Designing a minibinder for a Wzt C-terminal domain-containing protein

The target is a Wzt C-terminal domain-containing protein from unclassified Candidatus Omnitrophota.

Target sequence: MNQPVPKANAMLVCDYVITEHGTKKKSLIGIFENIGTESFPFIHSALSVYIKLTDAMGSFKFRLELIHLSTQKLAGQGEIPSLVTLPSPLLSHELVFNLRGLRFSDPGDYEFRIYANDRIFGQKKFVVGLIRPENR

Starting binder: GVYDFVAINDDDFDVEDATYEITVIDDDEDDDYVTYRVTVTNKNGNTRTYTVRADKDEEEIEIGVFKV

The two are predicted to dock like this:
Amino acid sequence: MNQPVPKANAMLVCDYVITEHGTKKKSLIGIFENIGTESFPFIHSALSVYIKLTDAMGSFKFRLELIHLSTQKLAGQGEIPSLVTLPSPLLSHELVFNLRGLRFSDPGDYEFRIYANDRIFGQKKFVVGLIRPENR
Amino acid sequence: GVYDFVAINDDDFDVEDATYEITVIDDDEDDDYVTYRVTVTNKNGNTRTYTVRADKDEEEIEIGVFKV
């Protein structure tokens, strides 16, 4: 039996996400399209992947992949440890992945891909590249 | 939900069926963050330890691993 795939209404990468106490509103801080570094490989201390989804009811295994696009190489992956139960397809839900200590070995275009029960439902590209450390 | 992932950059650490232990190690009243120690133990009994700063206004913290 095929479950419907969730719909990604938003997928963004940012520096971090703040959740307001009481209201549960989320603020996405430092939404970016690129990461700069002085050398490779490097460790990026923290980033967040924010996803808003709808059209989902049931229990889902959510997996996030990172792909280095120029090589199509899987650069990393992680899965939410527990099944996530979504009660109604008419409600929206948020997934925030806070990734700490992520190593980047190569420059280029990267893409996060989000999967529900091994079916992709969203993607977000960004660029990792060298920056000039010297003042110009 | 909000999910915190520690990156495992070590190619020889098998994360399959790993378990996690979470301990608060710094909760400064003047800071918006709590610092946790996360110990990941794999099925072979080997461990890796990480530090996580989480927003105090986060819902229940759920920790995962991101295999690089």

Every structure and outcome here comes from computational prediction, with nothing measured at the bench.

1. The first mutant changes the binder's F to K at position 5, A to I at 7, V to H at 65 and K to S at 67. F5 lies against target I80, F97 and L99, A7 and K67 make backbone hydrogen bonds to target R100 and Q77 respectively, and V65 grazes the target. Due to these changes, the predicted interaction is severely undermined. No reliable pose emerges. Putting lysine in a hydrophobic patch is a plausible cause, though it is not isolated.

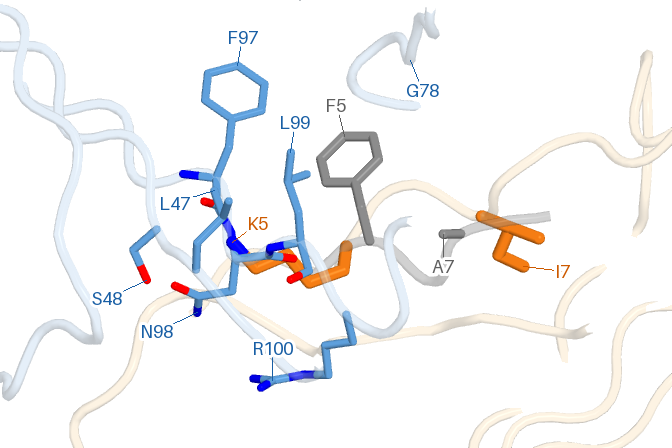
F to K at 5 and A to I at 7, overlaid on the earlier pose near target F97 and L99, with old side chains gray, new ones orange and target residues blue. Dashes in these pictures mark polar contacts in a single prediction; only those that persist from model to model count as bonds in the text.

2. E to D at position 59 shortens a loop residue that just reaches target K24. This mutant is expected to bind about as well as the working design, still the starting sequence. D59 forms a salt bridge with K24, apparently worth little, and is not kept.

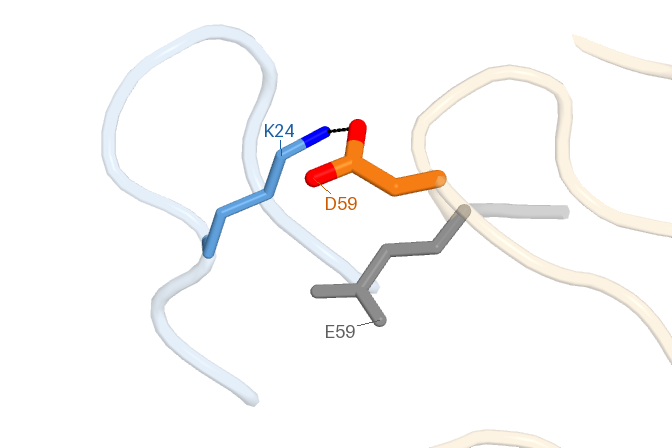
E to D at 59, beside target K24.

3. E to A at position 62 replaces a residue that hydrogen-bonds to target S82. Relative to the working design, it is predicted to bind about the same and is set aside. A62 only brushes target P81, and binder R53 loses its bond to target R100, so both bonds look dispensable.

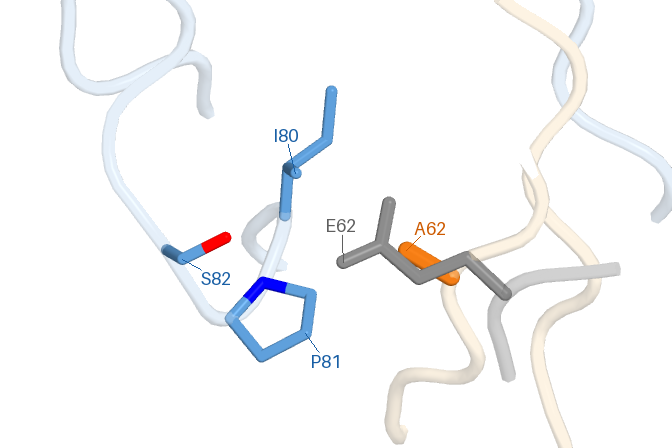
E to A at 62, near target I80, P81 and S82.

4. Next come N to Y at position 9, D to W at 11, E to Q at 59 and V to D at 68. N9 hydrogen-bonds to the target backbone at G101 and R103, V68 rests on R103, and the other two make glancing contact. With these in place, the binder's modelled binding is far worse. It cannot be placed confidently, so blaming the loss of N9's bonds is a guess.

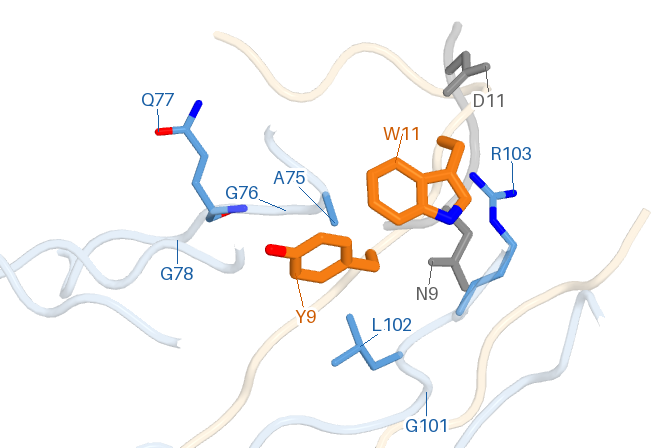
N to Y at 9 and D to W at 11, overlaid on the earlier pose near target G101 and R103.

5. This mutant has E to I at position 58, I to V at 63 and F to T at 66. E58 and I63 skim the target, while F66 covers target G76 to G78, L64, L66, L99 and L102. Due to the three changes, the modelled interaction is greatly weakened. The pose is uncertain, but threonine is probably too small for that patch.

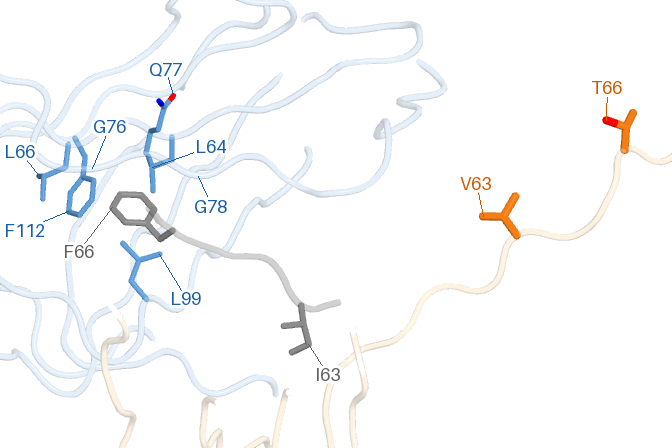
F to T at 66 and I to V at 63, overlaid on the earlier pose, with target L64, L66 and L99.

6. The changes are Y to R at position 3, V to S at 52 and D to R at 55. Y3 contacts target I80 and pairs with the V96 and N98 backbone, V52 meets target R100, and D55 grazes target T19. The mutant is predicted to bind less avidly than the working design. With no dependable pose, contacts cannot explain why.

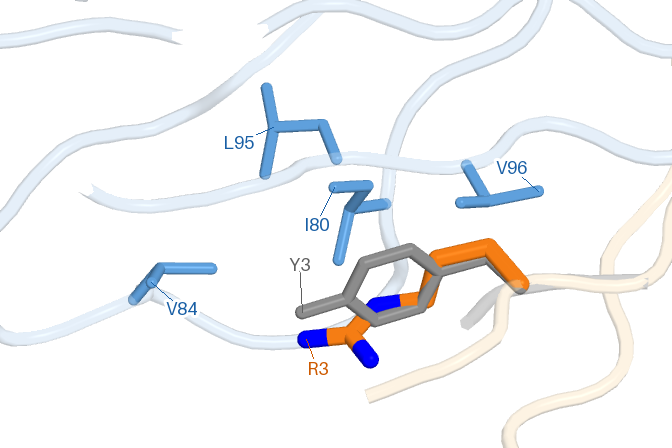
Y to R at 3, near target I80, V84 and V96.

7. K to T at position 67 alters a residue paired with target Q77 through its backbone. Relative to the working design, it is expected to bind about the same, and K67 stays. The pairing survives, presumably because it needs no particular side chain.

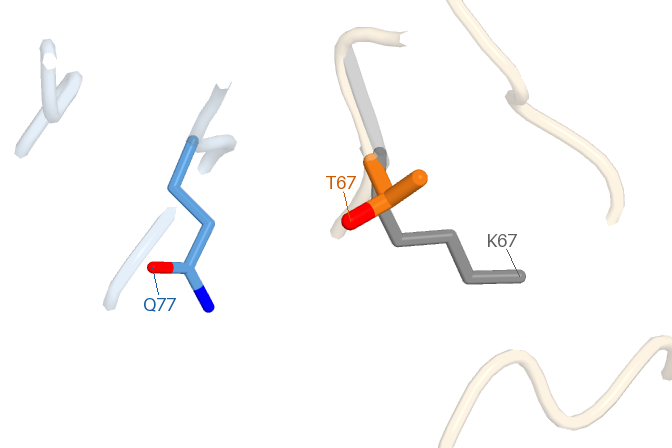
K to T at 67, beside target Q77.

8. A to V at position 7 enlarges a strand residue that bonds to the target's R100 backbone and touches G101 and L102. With valine in place, the binder is predicted to bind better, and this becomes the working design. V7 contacts target L99 through L102. The added hydrophobic packing seems to outweigh several lost polar links to target R100.

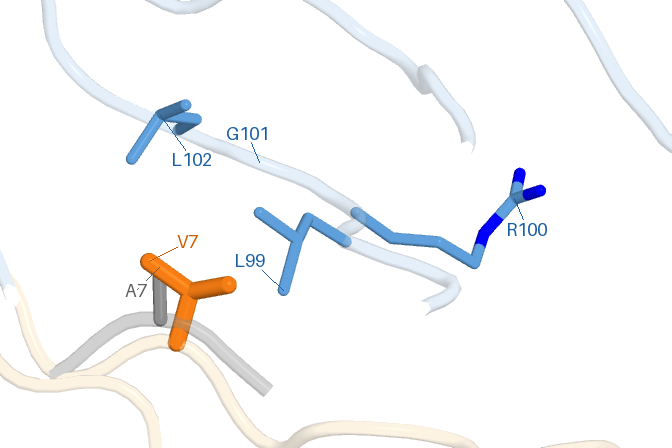
A to V at 7, against target L99 to L102.

9. This mutant combines F to N at position 5, T to V at 39, E to D at 59 and E to P at 62. F5 sits against target E79, I80, F97 and L99, and E62 against target P81 and S82, while the others lack stable contacts. Due to these changes, the predicted interaction is strongly reinforced, and all four carry forward. N5 keeps its backbone pairing with target N98 and adds a side-chain bond to that backbone. Binder Y20 now bonds to target E79 and joins binder I22 against target P81, which may repay the loss of the ring.

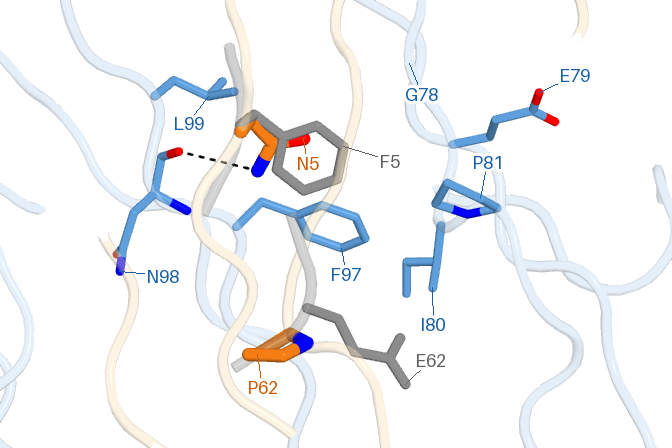
F to N at 5 and E to P at 62, near target E79, P81 and N98.

10. N to F at position 5 alone reverts the residue that bonds to target N98 and touches L99. This mutant is expected to bind much less avidly than the working design. The ring regains its packing, but the new contacts of binder Y20 and I22 vanish. Asparagine therefore matters in this background, perhaps by letting Y20 approach.

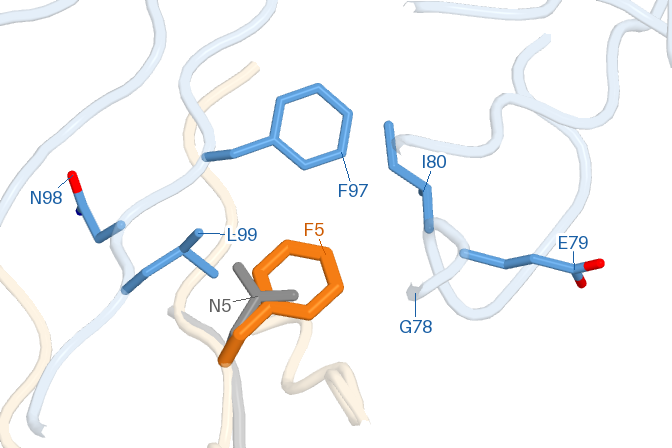
N to F at 5, among target E79, I80, F97 and L99.

11. N to F at position 5, opposite target N98, now comes with N to D at both 44 and 46, neither in steady contact. Relative to the working design, this is predicted to bind worse. Binder Y20 and I22 again disengage, and the contacts do not explain the milder penalty.

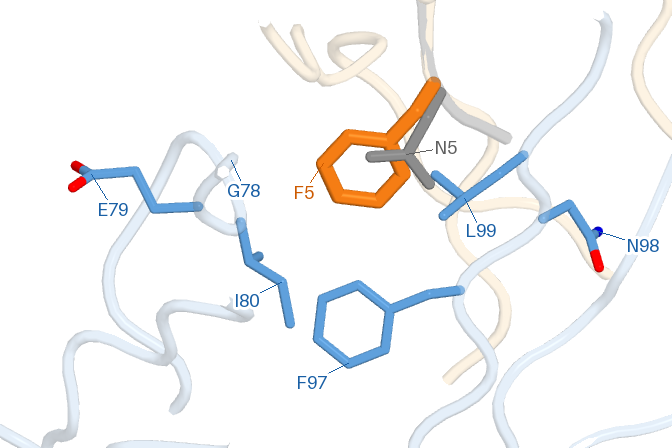
N to F at 5, beside target F97, N98 and L99.

12. N to F at position 5 again replaces the partner of target N98, joined by R to E at 37 and K to A at 43, both without lasting contacts. With these in place, the binder is expected to bind worse. The same Y20 and I22 contacts disappear, suggesting that the binder's F5 and Y20 compete.

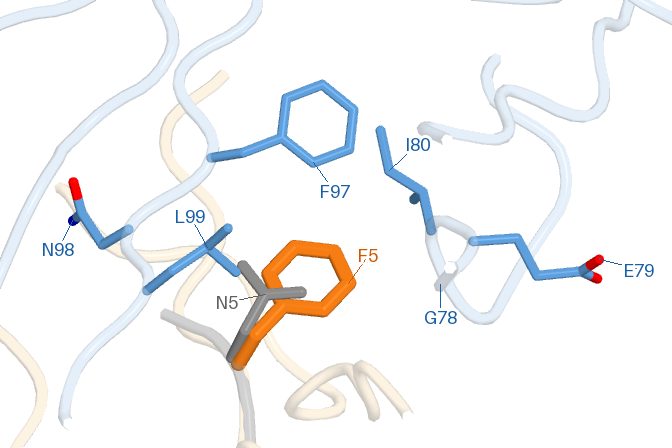
N to F at 5, near target G78, E79 and I80.

13. Here N to F at position 5 accompanies Y to I at 20 and V to I at 65. N5 bonds to target N98, Y20 contacts target E79 and P81, and V65 pairs with E79's backbone. Due to this combination, the computed interaction is reinforced, giving a new working design. F5 resumes its packing, I20 has no steady contact, I65 only skims the target, and binder E58 engages target T19 and H21. Removing Y20 may relieve the competition, but its effect cannot be separated from that of I65.

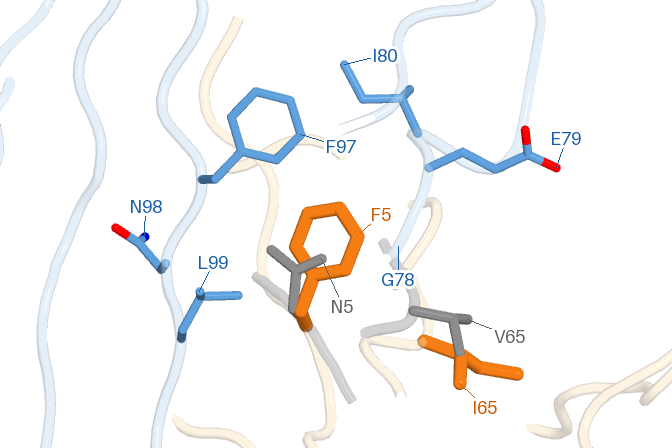
N to F at 5 and V to I at 65, near target E79, I80 and F97.

14. D to Y at position 4 replaces a hydrogen-bond partner of target N98. The mutant is predicted to bind far less avidly than the working design. Y4 merely leans on N98, binder F5 leaves target I80, and binder E58 loses its bond to target H21. The bulky ring may shift the whole binder.

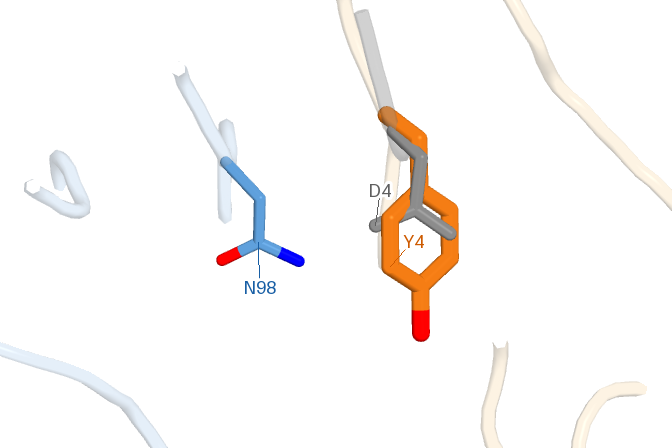
D to Y at 4, beside target N98.

15. The changes are E to V at position 58, I to V at 63 and F to I at 66. E58 engages target T19, H21 and K24, I63 grazes target P81, and F66 fills the leucine patch. Relative to the working design, this is expected to bind far worse. V58 makes no stable contact and I66 misses target L64, G76 and L102, so either loss could be responsible.

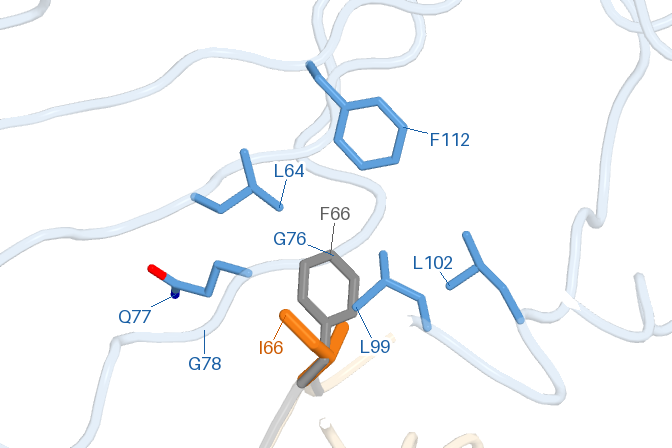
F to I at 66, with target L64, G76, L99 and L102.

16. E to K at position 58 reverses a charge that hydrogen-bonds to target H21 and forms a salt bridge with K24. With lysine in place, the binder is predicted to bind worse. K58 finds no steady partner, perhaps repelled by K24, and a new bond from binder D57 to H21 apparently cannot compensate.

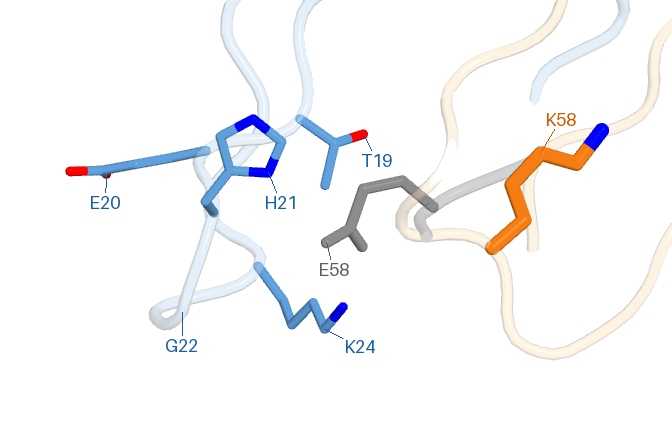
E to K at 58, near target T19, H21 and K24.

17. N to D at position 44 affects a loop residue with no consistent target contact. The change leaves the predicted interaction undisturbed and is not kept. D44 has no partner either, which probably explains the indifference.

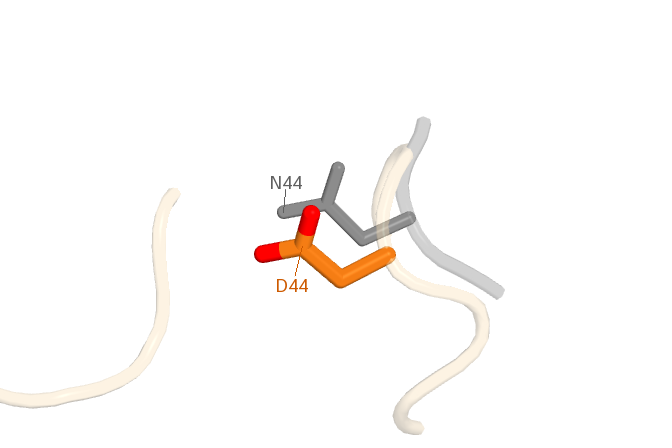
N to D at 44, with no target residue close enough to show.

18. This mutant has G to S at position 1, E to N at 58 and F to H at 66. G1 pairs with target E94 and V96, E58 holds target H21 and K24, and F66 covers the leucine patch. The mutant is expected to bind much less avidly than the working design. S1 keeps the pairing, but N58 disengages and H66 only brushes target G76 and Q77. Histidine may be too polar here, although the loss at 58 could contribute.

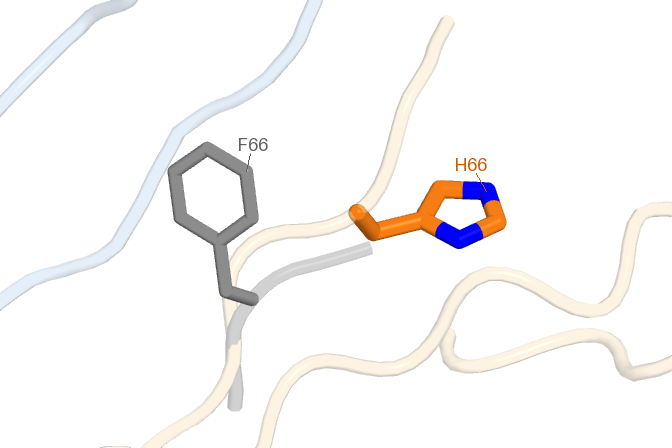
F to H at 66, with the old binder overlaid on the new pose and no target residue close enough to show.

The best design overall is mutant 13, predicted to bind far better than the start, with a confidently modelled interface. It carries V7, I20, V39, D59, P62 and I65.

Final binder: GVYDFVVINDDDFDVEDATIEITVIDDDEDDDYVTYRVVVTNKNGNTRTYTVRADKDEDEIPIGIFKV

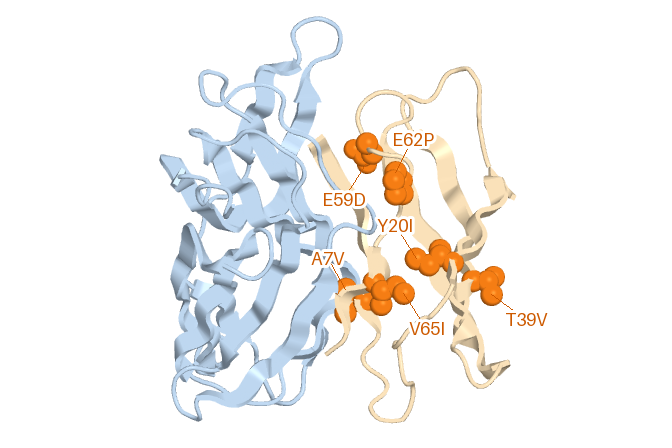
The final complex, with the target pale blue, the binder pale orange and side chains that differ from the start as orange spheres.

The predictions favor a binder that pairs backbones with two target strands, using positions 1, 3 and 5 along target E94 to N98 and position 67 at target Q77. They favor valine over alanine at binder position 7 and phenylalanine at 66 over the target's leucines. Position 5 depends on its surroundings: asparagine does better alongside binder Y20 and V65, while phenylalanine works with I20 and I65. Polar support comes from binder D4 at target N98, binder N9 at target G101 and R103, and binder E58 at target H21 and K24.

They argue against tyrosine at 4, lysine at 58, and restoring F5 while keeping Y20 and V65. Smaller or more polar residues at 66 also look risky, though each appears only alongside other changes.